User: The target is a bacterial helix-turn-helix domain-containing protein: MPANVVTTEDLYFFKEELLQEIKNLFETHGTPKRKWLRSQDVQDLLCISAGTLHNLRDKGILPHSKISGVILYEYEDIVEVIRRNKV

The starting nanobody, numbered sequentially along its chain, is: QVQLQESGGGLVQAGGSLRLSCTTSGLTDLLIAMSWFRQAPGEEREFVGAISWIGGDTDYADSVKGRFTISRDNAKNTFYLQMNSLKTEDTAVYYCAALTLPPDGSLEKVYYWGQGTQVTVSS

Here is the predicted structure of the unmutated complex.
């Protein structure tokens, strides 16, 4: 039976992975990371058509950025639209 | 505690109309859409229709298109299913459901379900 050999290097990598997971847990609970979404992601998230998303952009309701022909939306802007929309 | 309460079910003759209501309370997550589902005895629960919170887009199952309409009353936190030209095949328990997003950075959406209201369409 081959033995499972744990080297000092294995322990180091395990420690680093564990510390990263702990850091991720703190960031998830305390400080949301910025997320960027594309149009299809926003349509899926909000359950809306491409035409409705286009109207939201045109009316200035949903902030967006255009970079090299790609439209990007910040997750927190989408959350804010949901919170502010009384309709 | 998120609670959804359906009302308006009952017995109606084929060709008739009925309006179901769904009132929401205690909703703390971000509301994405309100949906209606139905389940006939011995069948799986099936999608009937939905209305998005942002934009008001509607979507309907093919079996009810043109006969059913989803709407909302912003002043009362109430969502409606107007059912016209009812058929015996529409007989089922109707459930409202709220599709929500926790405000924690996740894109994972969660459904909350009502208890259901019986609709019976007689010939």
């Amino acid at each position: 039976m081959p033995a499972n050999v744990v080297t000092t290097e294995d322990l180091y990598f395990f420690k680093e992975e564990l510390l990263q997971e702990i850091k991720n847990l703190f960031e998830t609970h305390g400080t949301p990371k910025r997320k960027w979404l594309r149009s299809q992601d926003v349509q899926d998230l909000l359950c809306i058509s491409a035409g409705t998303l286009h109207n939201l952009r045109d009316k200035g309701i949903l902030p967006h950025s255009k970079i090299s022909g790609v439209i990007l939306y910040e997750y927190e802007d989408i959350v804010e639209v949901i919170r502010r929309n009384k309709v | 505690q998120v609670q959804l309460q359906e009302s308006g079910g009952g017995l109606v003759q084929a060709g008739g109309s009925l309006r179901l209501s769904c009132t929401t309370s205690g909703l703390t997550d971000l509301l994405i859409a309100m949906s209606w589902f139905r389940q006939a005895p011995g069948e799986e629960r099936e999608f009937v229709g939905a209305i998005s919170w942002i934009g008001g887009d509607t979507d309907y199952a093919d079996s009810v298109k043109g006969r059913f309409t989803i709407s909302r009353d912003n002043a009362k936190n109430t969502f409606y299913l107007q059912m016209n030209s009812l058929k015996t095949e529409d007989t089922a328990v109707y459930y409202c459901a709220a599709l929500t997003l926790p405000p924690d950075g996740s894109l994972e959406k969660v459904y909350y379900w009502g208890q259901g209201t019986q609709v019976t369409v007689s010939s």

Model: All structures and binding outcomes here come from a prediction model, not from measurement.

User: The first step is L30Y+I32L+L99D+L107F. In the binder's CDR1, Leu30 rests against the target's Val79 and Ile82, and Ile32 against Leu46 and Cys47. In CDR3, Leu99 grazes Cys47, while Leu107 meets Leu45 and Tyr75. What happens?

Model: Predicted affinity is lower, so the starting design remains the running best. Tyr30 leaves Val79 and lies along Ile82, Arg83 and Lys86, Leu32 switches to Ile82, and Asp99 still only grazes Cys47. Phe107 keeps Tyr75, but it and the binder's Leu101 both lose Leu45. Disturbed hydrophobic packing is a plausible cause, though no single change can be blamed.

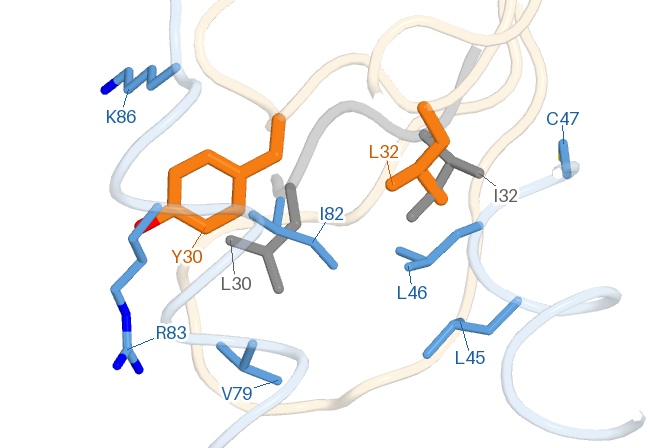
L30Y and I32L near the target's Leu46, Cys47, Val79 and Ile82, with old side chains gray, new ones orange and target residues blue. Dashes in these pictures mark polar contacts in a single prediction; only those that persist from model to model count as bonds in the text.

User: What about P102I+G105V+S106W+K109F, all in CDR3? Pro102 brushes the target's Tyr75, the backbones of Gly105 and Ser106 hydrogen-bond to Lys35 and Tyr75 respectively, and Lys109 bonds to the backbone of Asp44 and Leu45.

Model: This variant is inferior by the score, and the model cannot place it reliably. Phenylalanine cannot make lysine's side-chain hydrogen bonds, and replacing proline and glycine may reshape the loop.

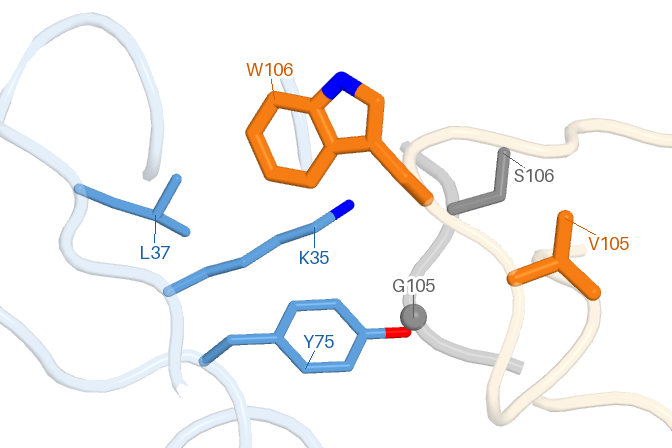
S106W and G105V laid onto the earlier design's pose, near the target's Lys35, Leu37 and Tyr75.

User: And L30I alone, at the leucine touching the target's Val79 and Ile82?

Model: Predicted affinity is far lower, with no dependable binding arrangement. Isoleucine is as large and hydrophobic as leucine but branches closer to the backbone, so shape probably matters against this target helix.

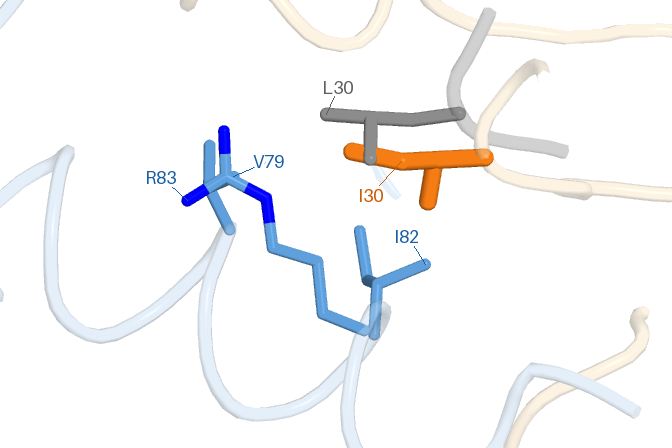
L30I beside the target's Val79, Ile82 and Arg83.

User: Next is L30N+I54Q+L101V+S106N. Leu30 and Ser106 have the contacts already described. CDR2's Ile54 nestles among the target's Leu56, Val81, Ile82 and Asn85, and Leu101 touches Leu45 and Tyr75.

Model: By the score it is far inferior, and its position on the target is uncertain. Two hydrophobic side chains become polar amides and a third shrinks, which likely suits these largely nonpolar surfaces poorly.

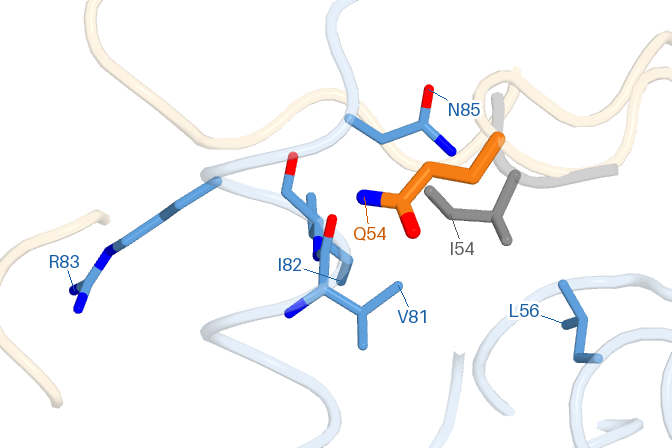
I54Q laid onto the earlier design's pose, near the target's Leu56, Val81, Ile82 and Asn85.

User: How does I54L+L101F+P102V+P103S fare? It alters Ile54 in that cluster, Leu101 against Leu45 and Tyr75, and two prolines that lightly touch the target's Tyr75 and Arg83.

Model: Predicted affinity drops, and no trustworthy pose emerges. Positions 54 and 101 stay hydrophobic but change shape, while losing both prolines may loosen CDR3. These effects cannot be separated here.

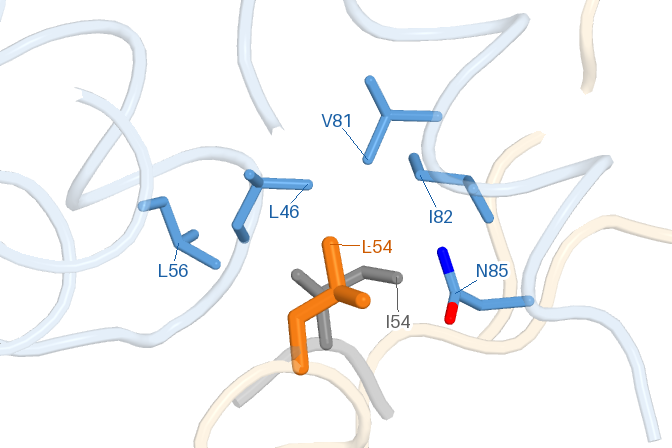
I54L among the target's Leu46, Leu56, Val81, Ile82 and Asn85.

User: Then W53Y+I54G+L99I+D104F? CDR2's Trp53 lies against the target's Lys86 and Val87, next to Ile54 in its cluster. Leu99 grazes Cys47, and CDR3's Asp104 has no lasting contact.

Model: The result is far inferior by the score, without a reliable placement. Glycine removes the side chain at 54 and tyrosine offers a smaller ring at 53, so lost packing is a reasonable guess.

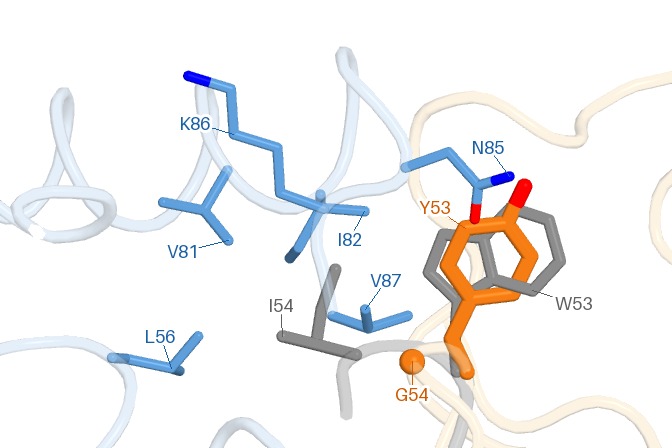
I54G and W53Y near the target's Leu56, Val81, Ile82, Lys86 and Val87.

User: What of I32Y+I54V+L101D? Ile32 covers the target's Leu46 and Cys47, Ile54 reaches Leu56, Val81, Ile82 and Asn85, and Leu101 covers Leu45 and Tyr75.

Model: Predicted affinity falls sharply, and the model is unsure where the binder sits. Extra bulk at 32, less reach at 54 or a charge beside the target's Leu45 could each contribute.

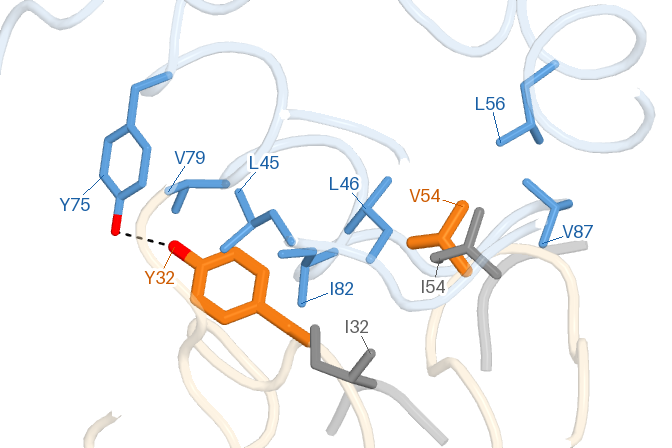
I54V and I32Y near the target's Leu45, Leu46, Leu56 and Ile82.

User: Now S52R+D57E+G105Q. In CDR2, Ser52 touches the target's Cys47, while Asp57 rests on Ile48 and Thr52 and hydrogen-bonds to Ser49 and Thr52. Gly105 has its backbone bond to Lys35.

Model: Predicted affinity is higher, and this becomes the running best. Arg52 keeps the Cys47 contact and adds a hydrogen bond to its backbone. Glu57 retains the bonds to Ser49 and Thr52 but not the packing, and Gln105 trades Lys35 for contact with Tyr75. The binder's Ile54 gains Ile48, and Trp53 gives up Val87 while gaining hydrogen bonds to Ile82 and Asn85, although Ser106 loses its bond to Tyr75. A richer hydrogen-bond network around CDR2 may explain the gain, but no change is isolated.

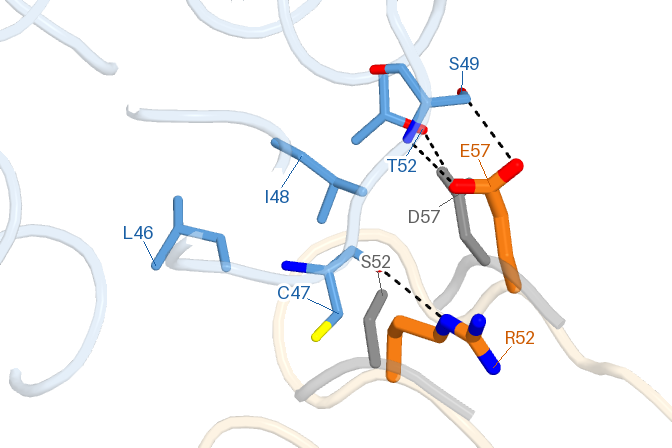
D57E and S52R beside the target's Cys47, Ile48, Ser49 and Thr52.

User: From there, what does I32V+R52Y+I54A do? Ile32 touches Leu46 and Cys47, Arg52 bonds to the Cys47 backbone, and Ile54 sits in its cluster, now including Ile48.

Model: It is far inferior to the running best by the score, with no convincing pose. Two hydrophobic side chains shrink, and tyrosine probably cannot reproduce arginine's hydrogen bond.

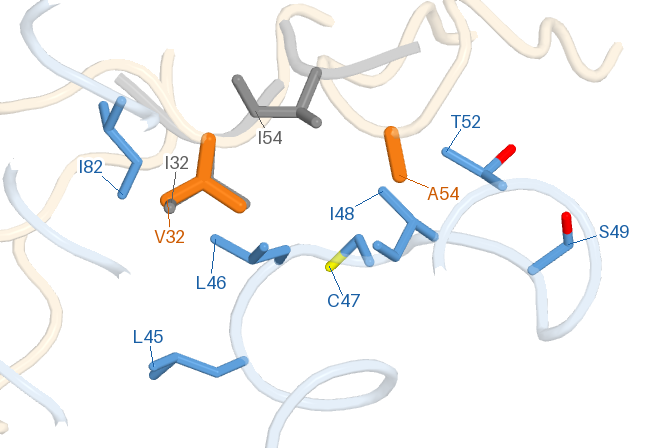
I54A and I32V laid onto the earlier design's pose, near the target's Leu46, Cys47, Ile48 and Ile82.

User: And P102R alone? That proline only skims the target's Tyr75.

Model: Predicted affinity is much lower, and the binder cannot be placed with confidence. So faint a contact does not explain this. Proline may hold CDR3 in shape, or arginine may be poorly tolerated there.

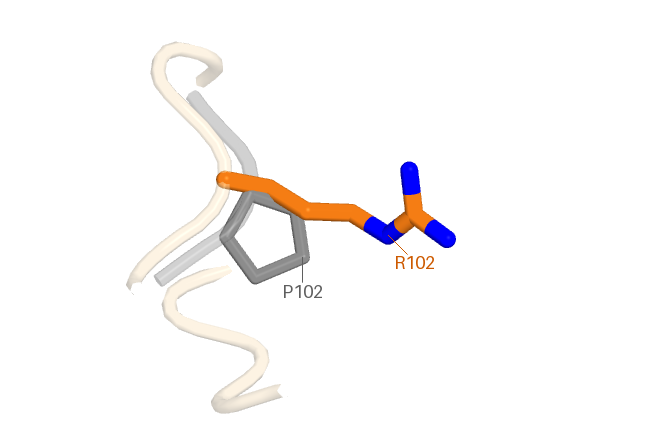
P102R, with no target residue close enough to be drawn.

User: Consider I32W+L101F+Q105K. Ile32 meets the target's Leu46 and Cys47, Leu101 now rests on Leu45, and Gln105 on Tyr75.

Model: The score puts it far below the running best, and its docking is uncertain. Two large rings may crowd the target's Leu45 to Cys47 stretch, though the new lysine could also matter.

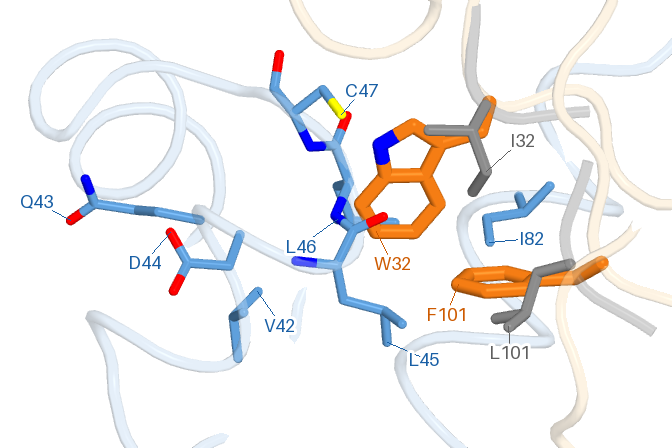
I32W and L101F laid onto the earlier design's pose, near the target's Leu45, Leu46, Cys47 and Ile82.

User: What about T28I+Q105G+E108K+Y111K? Gln105 touches the target's Tyr75, while Thr28 in CDR1 and Glu108 and Tyr111 in CDR3 make no persistent contact.

Model: This is superior by the score and becomes the running best. The restored Gly105 recovers its backbone bond to Lys35, while Ile28, Lys108 and Lys111 show no stable contact in this step. Elsewhere, the binder's Asp29 gains a salt bridge with Arg83 and Lys109 a bond to the Leu45 backbone, while Leu107 loses a contact with Lys35. The added polar links may account for the gain, with the credit unassigned among the changes.

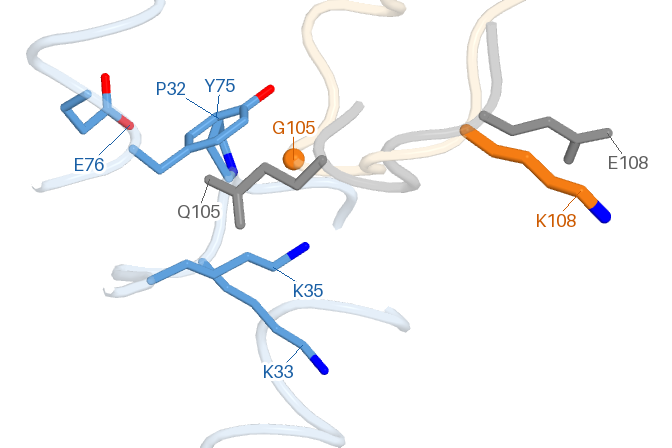
Q105G and E108K near the target's Lys33, Lys35, Tyr75 and Glu76.

User: Next comes W53K+L101G+D104E+S106G. Trp53 both touches and hydrogen-bonds to the target's Ile82 and Asn85, and Leu101 meets Leu45 and Tyr75. Asp104 has no regular partner, and Ser106 brushes Lys35 and Tyr75.

Model: Predicted affinity is far lower, and no reliable complex results. Losing the tryptophan ring and the leucine side chain likely strips packing from two parts of the interface, and the added glycines may make CDR3 floppier.

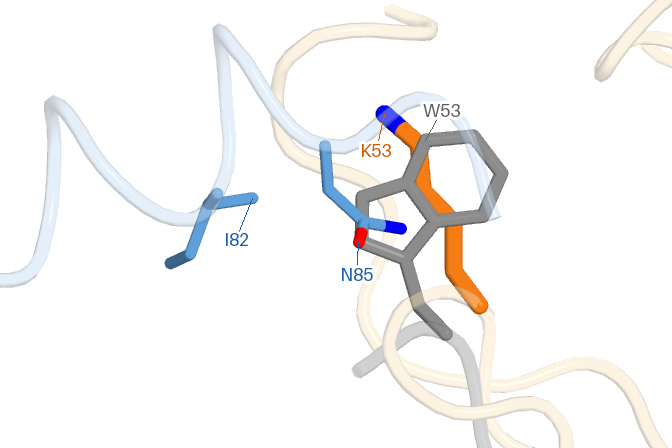
W53K laid onto the earlier design's pose, beside the target's Ile82 and Asn85.

User: And L30N by itself? Leu30 now lies against the target's Val79, Ile82 and Arg83.

Model: By the score it is far inferior. Asn30 keeps only a faint touch on Ile82. The binder's Ile32 and Leu101 pick up Ile82, but Asp29 loses its salt bridge, Glu57 its bond to the Ser49 backbone, and Leu101 its Tyr75 contact. Together with L30I, this suggests that leucine's shape and nonpolar surface both help seat the binder.

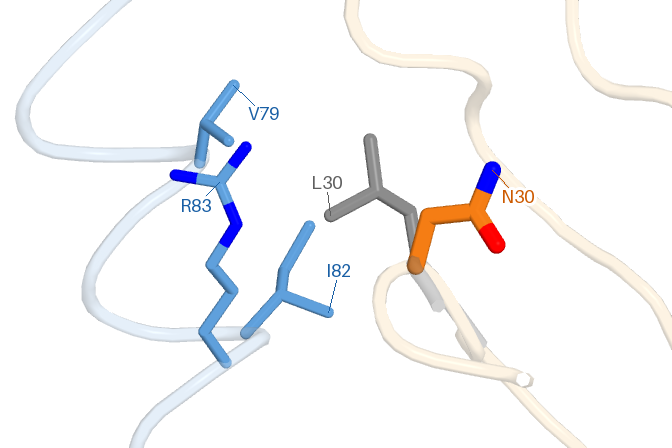
L30N beside the target's Val79, Ile82 and Arg83.

User: What does I54L do alone? Ile54 currently contacts the target's Ile48, Leu56, Val81 and Asn85.

Model: Predicted affinity drops steeply, leaving the pose in doubt. Only the branching differs, so this cluster appears to suit isoleucine's particular shape. The other replacements at 54 fit that reading, although they come with additional changes.

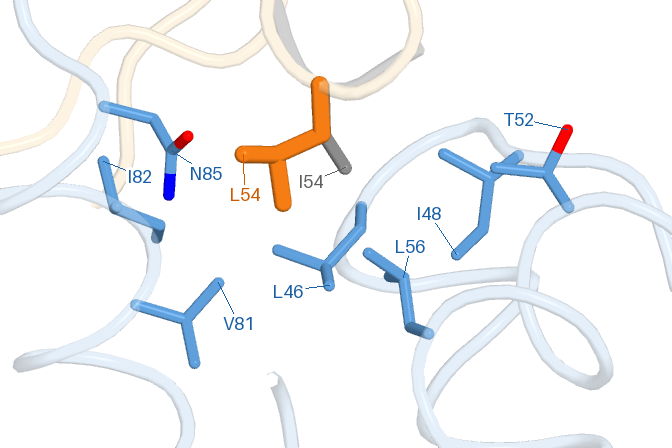
I54L among the target's Ile48, Leu56, Val81, Ile82 and Asn85.

User: How about T100V? This CDR3 threonine has no consistent contact with the target.

Model: Predicted affinity rises, making this the running best. Val100 has no consistent contact either, so the interface does not explain the gain. Swapping a hydroxyl for a methyl group might improve packing within the binder.

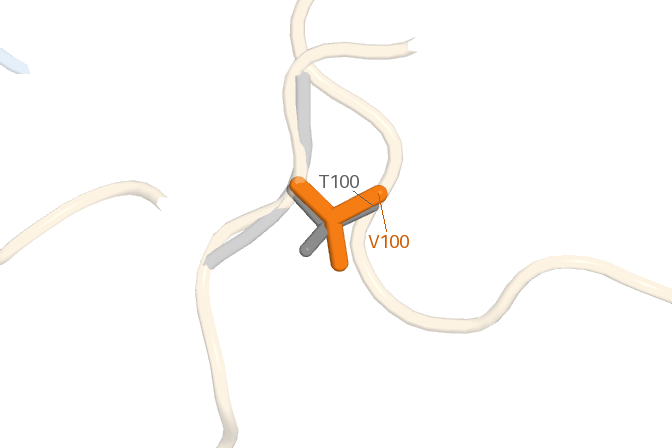
T100V, with no target residue near enough to be shown.

User: And D104I? Asp104 also lacks a lasting partner on the target.

Model: It is inferior by the score and is not kept. Ile104 finds no lasting partner, and the binder's Ser106 regains its backbone bond to Tyr75, so the contacts do not account for the loss. Aspartate may simply suit this loop position better.

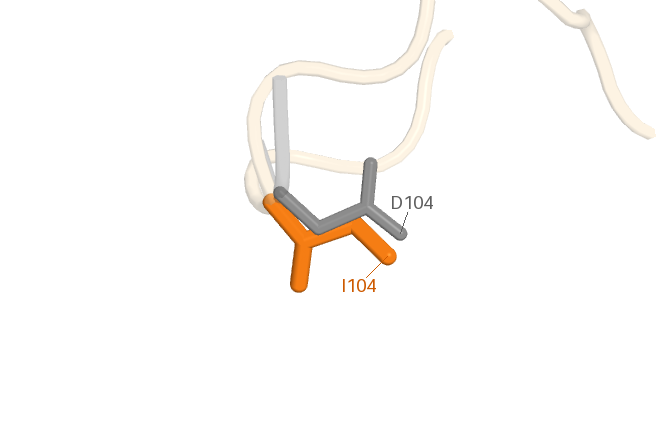
D104I, with no target residue within drawing range.

User: Which design is best overall, and what does this target want?

Model: The best carries T28I+S52R+D57E+T100V+E108K+Y111K: QVQLQESGGGLVQAGGSLRLSCTTSGLIDLLIAMSWFRQAPGEEREFVGAIRWIGGETDYADSVKGRFTISRDNAKNTFYLQMNSLKTEDTAVYYCAALVLPPDGSLKKVKYWGQGTQVTVSS

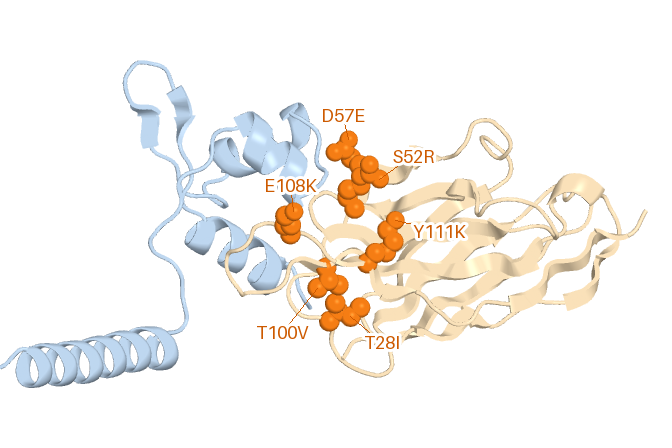
The whole final complex, with the target pale blue, the binder pale orange and side chains that differ from the start as orange spheres.

Its predicted affinity is far higher than the starting design's, though the modelled interface is only moderately confident.

The predictions favor closely fitted aliphatic side chains on the target's hydrophobic surfaces: Leu30 against Val79 and Ile82, Ile54 among Ile48, Leu56 and Val81, Ile32 on Leu46 and Cys47, and Leu101 and Leu107 on Leu45. The evidence is strongest at 30 and 54, where even exchanging leucine and isoleucine is very costly. Trp53 adds a large ring against Asn85 and Lys86.

Around these, the favored design has hydrogen-bonding and charged partners. Arg52 reaches the Cys47 backbone, Glu57 bonds to Ser49 and Thr52, Asp29 pairs with Arg83, and Lys109 meets the backbone of Asp44 and Leu45. The backbones of Ile28 and Gly105 bond to Lys86 and Lys35 respectively.

The predictions also favor Val100, Pro102 and Asp104 in CDR3, despite their little or no direct contact. They argue against arginine at 102, isoleucine at 104, and shrinking, enlarging or adding polarity to the binder's hydrophobic contact residues, although much of that last warning rests on combined changes.